Side-chain replacements in a minibinder against the ChsH2 C-terminal OB-fold domain-containing protein

A phenylalanine on a strand open to backbone pairing was the landmark of this site on the ChsH2 C-terminal OB-fold domain-containing protein. Around it lay several threonines, isoleucines and an arginine, with a valine-alanine-proline loop off to one side. All structures and binding outcomes here were computed predictions, and nothing was measured in an assay.

Target sequence: MTTETESRPFNAASFYEFLKEGKFMGVRCRENGNVYAEARPIDPVSHSNDMEWHELSGRATLSTFTCISVAPASLEAKGYGRNNPYCTGIVTLEEGPRISARIAGVDASNPQNIRTGMALRLDLSEIDPEEPGLVFRPA

Starting minibinder, 71 residues: EIYLEFNDDPRATLMMLSKFIDHLGSNGEFKELAARLRRAHNRYRGDVPRLIRVMKRLMAEYGIEFEPHHQ

Predicted structure:
């Protein structure tokens, strides 16, 4: 069954509600087929309001990244920091949009071994309601 | 220590750096550094290589090694 009848408002709150249900939802303009990873009620290209929720595949490639040994408080609670670095980056979704995310499952202590262009998949099991943002890992 | 892998797409690089600055600023210990990095990001967004050099210098003042690596 498609989600074409979904009536939730096109905003960040609905997006995170979908994530809690295990769904990675972007929006699609019915007029031109453009897909956006950020929920929006109006297509910025056509100015159409004919938008629908559109489930994203969760497949992506790594565009750019940084590996960091200083961490915000939410990641310090998970043990990241000086001796346990983490990676963030820009991923290019299969559908086209670029988004920022944490990159799990890579060796952040040896960043020279992390390859841009590598295949990634969304990891819903790592998403923390107290930490905004998405987590991707090697496919 | 911070390893950065960036490319020739200034938009993607600026986006990644902006998110990194926000992450750093959520830590009270680095709030001042994040504010200085944000000002540099705003000032040098038209010259990404220069922005990266400035960010490296600013981070060194706080004892943070910043290792940029062009793809």
């Amino acid at each position: 069954m498609t989600t074409e009848t979904e009536s939730r408002p096109f905003n960040a709150a609905s997006f995170y509600e979908f994530l809690k249900e295990g769904k990675f939802m972007g929006v699609r303009c019915r007029e031109n087929g453009n897909v956006y990873a950020e929920a929006r009620p109006i297509d910025p290209v056509s100015h159409s309001n004919d938008m629908e929720w559109h489930e994203l595949s969760g497949r992506a490639t790594l565009s750019t990244f940084t590996c960091i040994s200083v961490a915000p408080a939410s990641l310090e609670a998970k043990g990241y920091g000086r001796n346990n670095p983490y990676c963030t980056g820009i991923v290019t979704l299969e559908e086209g949009p670029r988004i920022s995310a944490r990159i799990a499952g890579v060796d952040a202590s040896n960043p020279q071994n992390i390859r841009t262009g590598m295949a990634l998949r969304l990891d819903l099991s790592e998403i923390d309601p107290e930490e905004p943002g998405l987590v991707f890992r090697p496919a | 220590e911070i390893y950065l892998e960036f490319n020739d797409d200034p938009r993607a690089t600026l986006m990644m750096l902006s998110k990194f600055i926000d992450h750093l600023g959520s830590n009270g210990e680095f709030k001042e550094l994040a504010a200085r990095l944000r000002r540099a990001h705003n000032r040098y967004r038209g010259d990404v290589p220069r922005l990266i050099r400035v960010m490296k210098r600013l981070m060194a003042e706080y004892g943070i090694e910043f290792e940029p690596h062009h793809q």

In the starting model, the binder's first strand ran alongside the target's strand. Binder Y3 and E5 made backbone hydrogen bonds with target C67 and F65, respectively, and both leaned against F65. From the binder's first helix, M15 and M16 met target I90, K19 lay against target S100, and F20 touched target I68. Binder D9 formed a salt bridge with target R98, and the binder's terminal Q71 rested on target T116. Each trial was compared with the running best, initially this design.

1. M16T left predicted affinity about where it was. The methionine, in the binder's first helix, had rested against target T64, F65 and I90. Threonine is shorter and more polar, so it would be expected to cover less of that patch. However, the variant could not be placed on the target with confidence, and the tie was weak evidence that threonine could do the same job. M16 stayed.

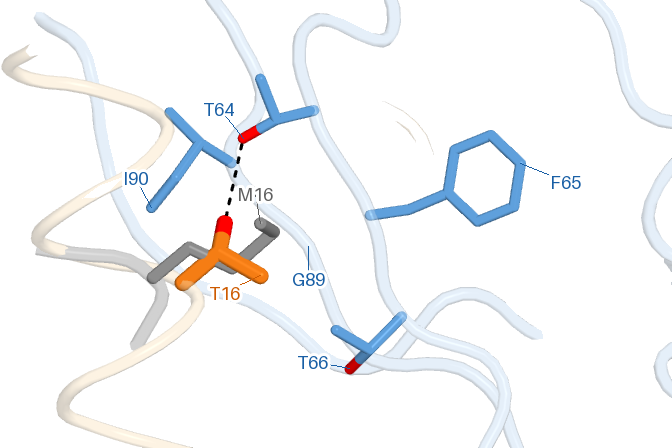
M16T beside target T64, F65, T66, G89 and I90, with the old side chain in gray, the new one in orange and target residues in blue. The close-ups each come from a single predicted structure, whose polar contacts are dashed; the text counts only contacts that most of the models share.

2. With I2K, predicted affinity fell. The isoleucine on the binder's first strand had only grazed target T66, C67 and I68, and the lysine variant had no reliable docked position. A charge may have been unwelcome near the nonpolar I68, but no contacts were available to confirm that reading. The replacement was dropped.

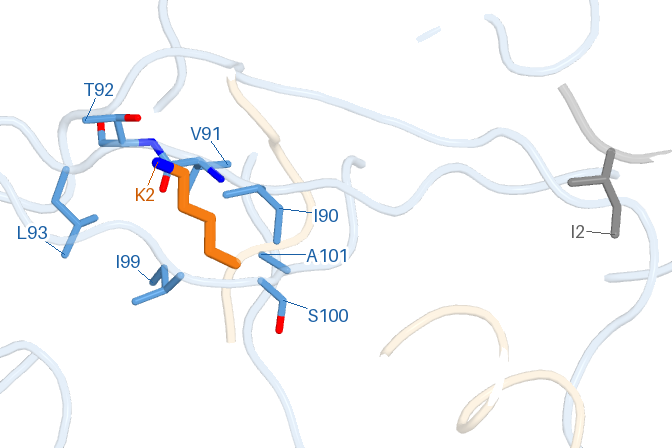
I2K laid onto the earlier design's pose, with target I90, V91, T92, L93, I99, S100 and A101 drawn.

3. I2L made no appreciable difference to predicted affinity. Leucine preserved the hydrophobic character of this lightly engaged strand position, which may explain why it fared better than lysine. Its placement on the target was also uncertain, so its contacts could not be read. The starting design remained the running best.

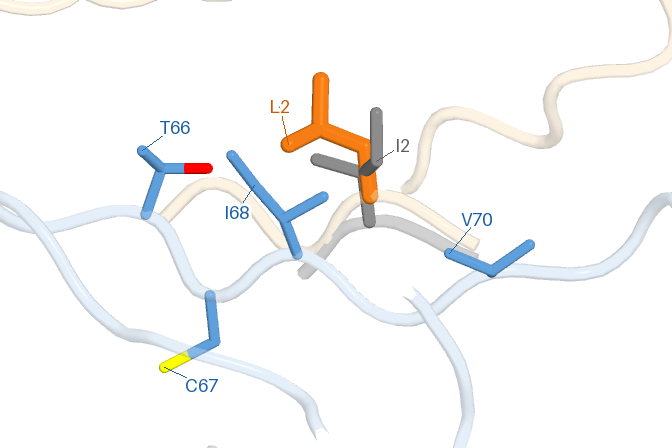
I2L near target T66, C67, I68 and V70.

4. After M15W, predicted affinity held steady. The helix methionine had contacted target I90 and I99. Tryptophan kept both and spread onto target R98 and S100, while binder Q71 gained a hydrogen bond to target T116. There was apparently room for a large ring here, but the wider coverage brought no net benefit, and M15 was retained.

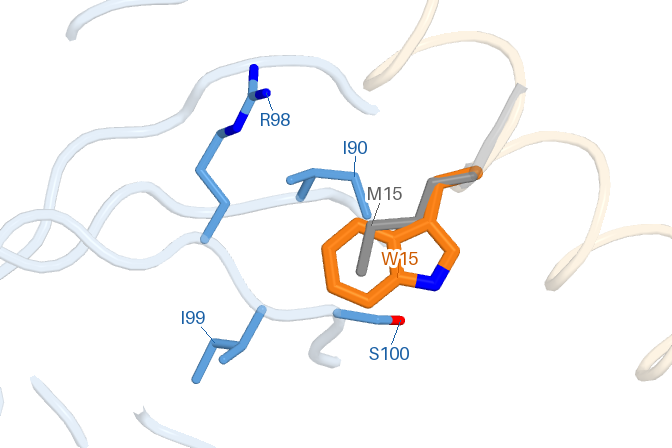
M15W with target I90, R98, I99 and S100.

5. D9E produced essentially the same predicted affinity. Both acids formed the salt bridge from this binder loop to target R98, suggesting that the flexible arginine could accommodate either length. Elsewhere, binder H23 picked up packing and a hydrogen bond with target Y86, and binder N27 met target P72. These additions did not change the standing, so D9 stayed.

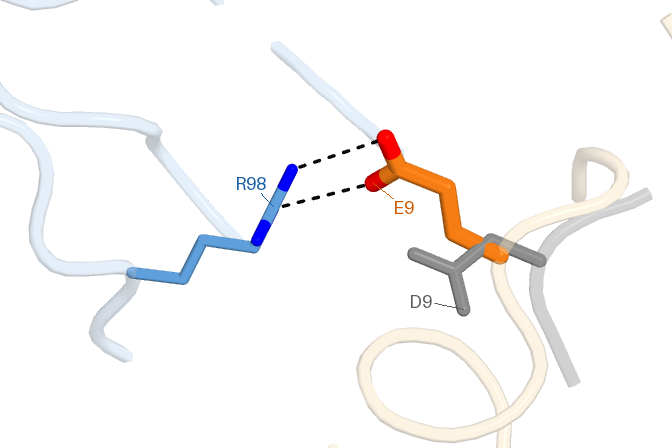
D9E and target R98.

6. For E5W, predicted affinity was about unchanged. Tryptophan kept this strand position's backbone hydrogen bond and packing with target F65, and also reached target P111 and Q112. Binder Q71 gained hydrogen bonds to target I114 and T116, but binder Y3 lost its contact with F65. The large ring may have traded away as much as it added, and it was not carried forward.

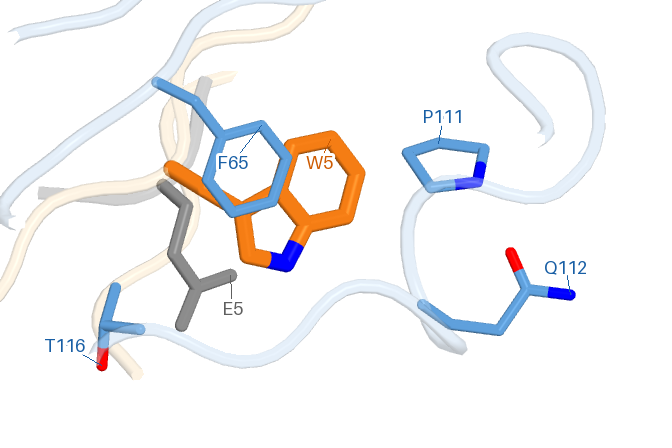
E5W among target F65, P111, Q112 and T116.

7. With R11E, predicted affinity rose. Neither side chain at this position in the first helix held a consistent target contact in this comparison. The only gain was the hydrogen bond from binder Q71 to target T116, which had already appeared in variants that merely tied, so the contacts did not explain the result. One possibility was that reversing the charge made this end of the helix more compatible with target R98. The variant became the running best.

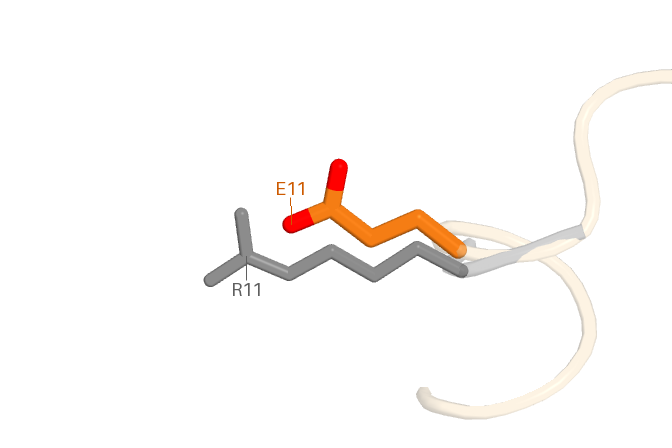
R11E, with no target residue close enough to be drawn.

8. I2L, now on the design carrying E11, again left predicted affinity level. This time the contacts could be read: isoleucine lay against target I68, and leucine touched both T66 and I68. Binder E5 gained a backbone hydrogen bond to target T64 and binder A12 met target I90, while binder M15 lost target I99. The two isomers seemed interchangeable here, and I2 was kept.

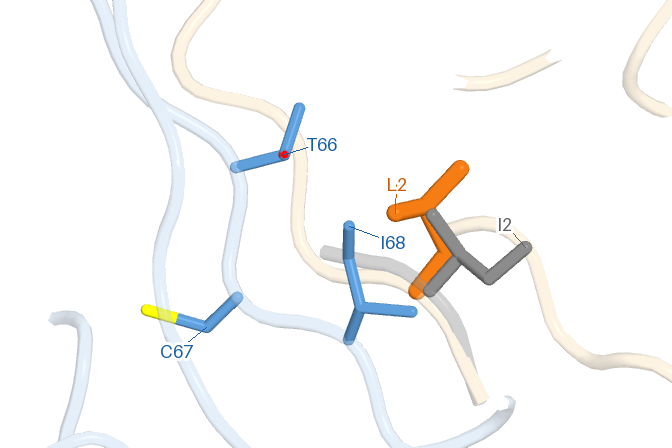
I2L alongside target T66, C67 and I68.

9. E5A brought a rise in predicted affinity. Alanine preserved the strand pairing and packing with target F65, so neither required the glutamate side chain. Binder Y3 gained target Q112, binder Q71 bonded to the backbone of target I114 and T116, and binder M15 lost target I99. Tryptophan had also removed the charge and gained those Q71 bonds without benefit, which pointed to small size as the useful feature, perhaps because it left Y3 room against F65. A5 joined E11 in the running best.

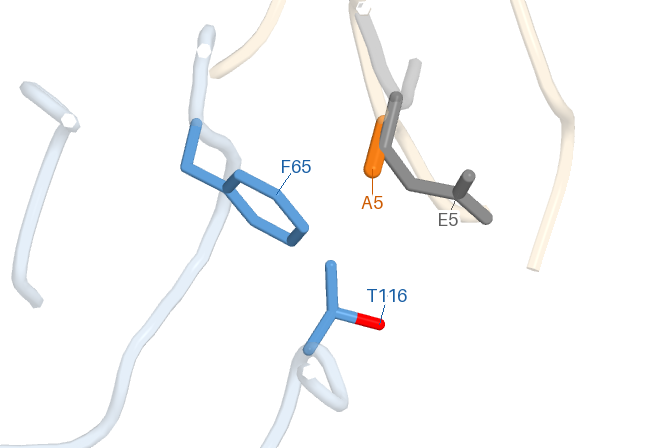
E5A with target F65 and T116.

10. L4Y caused predicted affinity to fall. Leucine on the binder's first strand had sat against target T66, whereas tyrosine only skimmed T64, F65 and T66. A new contact between binder M16 and target T88 did not compensate. The rigid ring with its polar hydroxyl probably fitted this spot less well than leucine, which remained in place.

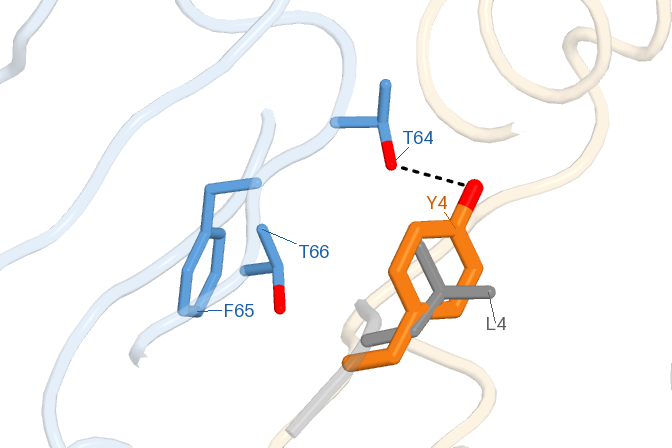
L4Y next to target T64, F65 and T66.

11. With A12Q, predicted affinity fell as well. The helix alanine had been in marginal contact with target S63, T64, I90 and R98. Glutamine pressed against R98, and that arginine lost both its packing with binder M15 and a salt bridge that binder E11 had formed by this stage. M15 returned to target I99. The longer side chain seemed to crowd its neighbors away from the arginine, and A12 was retained.

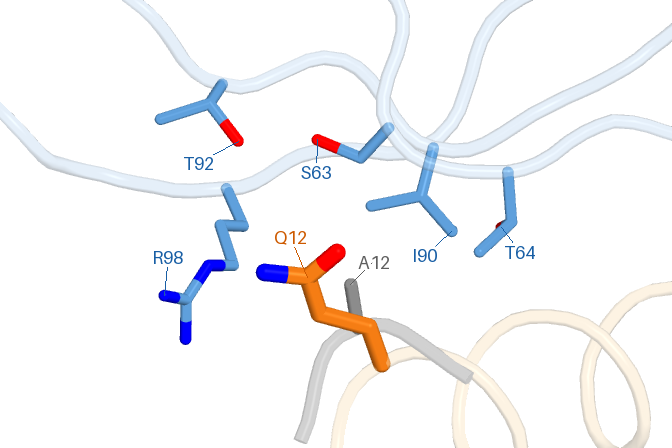
A12Q amid target S63, T64, I90, T92 and R98.

12. After H23I, predicted affinity rose. Histidine, toward the far end of the first helix, had merely brushed target Y86. Isoleucine settled onto target I68 and T88, and binder M16 also reached T88. A branched hydrocarbon plausibly suited the nonpolar surface of I68 and the threonine's methyl group better than a polar ring did. I23 was carried forward.

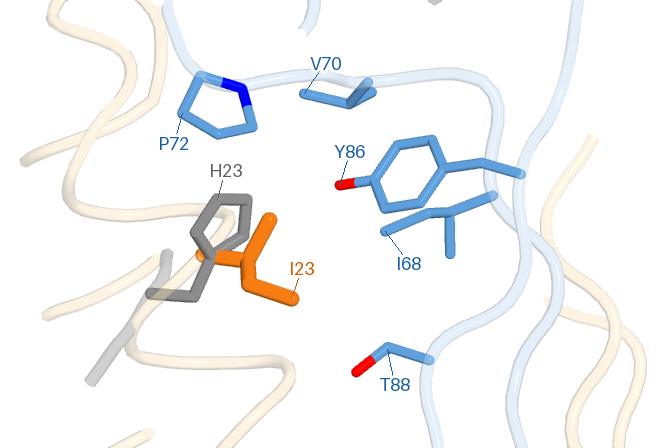
H23I with target I68, V70, P72, Y86 and T88.

13. F20I+N27K gave a large rise in predicted affinity. In the helix, F20 had contacted target I68, while the smaller I20 sat on target T66. In the following loop, K27 kept the asparagine's contact with target V70 and added a hydrogen bond to the backbone of target A71 and a salt bridge with target E76. Lysine suits such a spot because its hydrocarbon stem can lie along a valine while its charged tip reaches oxygen atoms beyond. Binder K19 and I23 gained target T88 and V70, respectively, while binder Y3 lost target Q112 and binder N7 lost a hydrogen bond to the backbone of target S63. Neither replacement was tested alone, so the credit belonged to the pair, and both entered the running best.

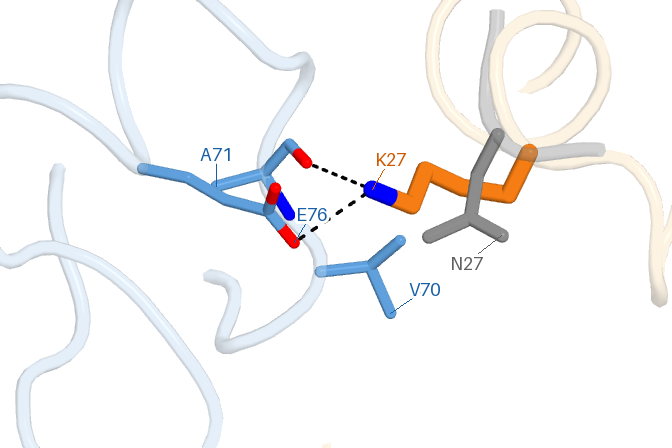
N27K beside target V70, A71 and E76.

14. L4F neither raised nor lowered predicted affinity appreciably. By now the strand leucine was only loosely touching target T64, F65 and T66, and phenylalanine was similarly loose against F65 and T66. The contrast with tyrosine suggested that the hydroxyl had been more troublesome than the ring, although the two were tried on different backgrounds. L4 stayed.

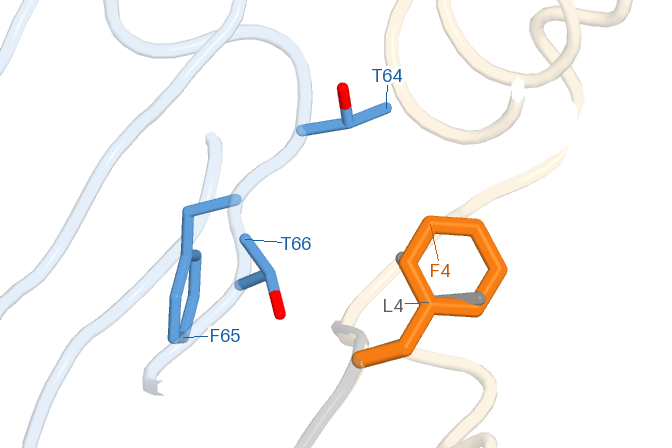
L4F near target T64, F65 and T66.

15. With E1N, predicted affinity stayed flat. Both versions of the binder's first residue made only glancing contact with target C67, I68 and S69, so the charge at this terminus probably mattered little. Binder F30 gained a contact with target V70 to no evident effect, and the running best was unchanged.

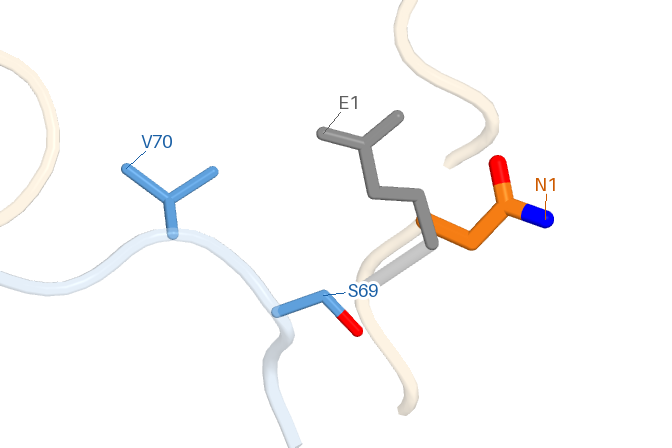
E1N with target S69 and V70.

16. F6I returned much the same predicted affinity. The strand phenylalanine had scarcely reached target T64, and isoleucine had no lasting target contact. Binder N7 regained its hydrogen bond to the backbone of target S63, and binder F30 met target V70. The side chain at position 6 appeared to contribute little directly to the interface, and F6 was kept.

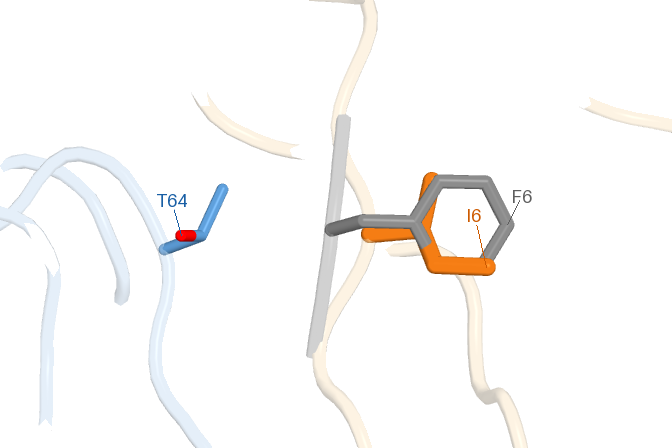
F6I and target T64.

17. M15V led to a fall in predicted affinity. Methionine had spanned target I90 and R98, but valine reached only I90. Binder K19 also lost target T88, although binder I23 regained target I68. Since tryptophan had been tolerated earlier, the likely problem was valine's short reach, perhaps together with its weaker preference for helices. M15 was retained.

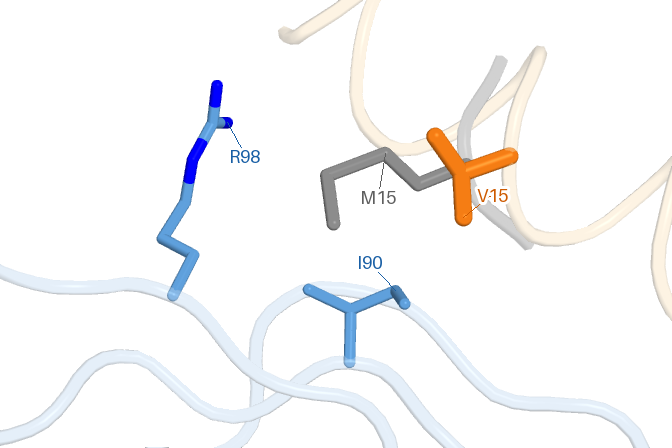
M15V beside target I90 and R98.

The best design overall came from trial 13 and carried E5A+R11E+F20I+H23I+N27K. Its predicted affinity was far above that of the start, and its interface was modelled with confidence.

Final sequence: EIYLAFNDDPEATLMMLSKIIDILGSKGEFKELAARLRRAHNRYRGDVPRLIRVMKRLMAEYGIEFEPHHQ

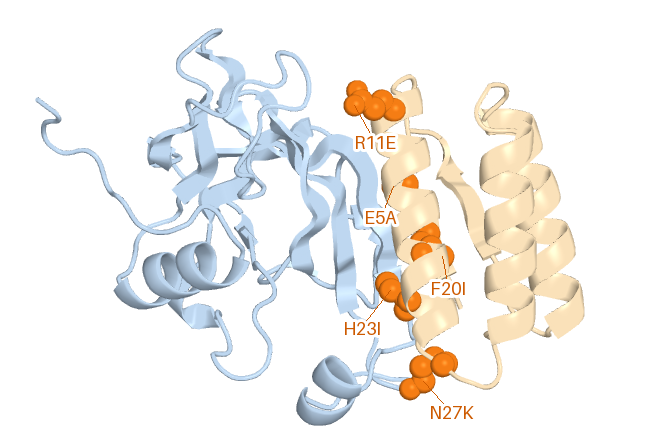
The whole final complex, with the target in pale blue, the binder in pale orange and the side chains that differ from the start as orange spheres.

Against this target, the predictions favored a binder strand paired with target F65 and C67. On that strand, binder Y3 lay over target F65 and P111, position 5 did best with a small alanine, and positions 2 and 4 preferred nonpolar side chains. Around target R98, they favored acids at binder positions 9 and 11, a small residue at 12, and a long hydrophobic side chain at 15 that also covered target I90. Binder M16 lay across the middle of the site and binder Q71 hydrogen-bonded to target I114 and T116, although no trial established that either was essential.

Toward the target's V70 loop, the favored arrangement was isoleucine at binder position 23, plus the jointly tested I20 on target T66 and K27 reaching target A71 and E76. The replacements to avoid were lysine at binder position 2, tyrosine at 4, glutamine at 12 and valine at 15. Tryptophan at 5 or 15 touched more of the target without raising predicted affinity.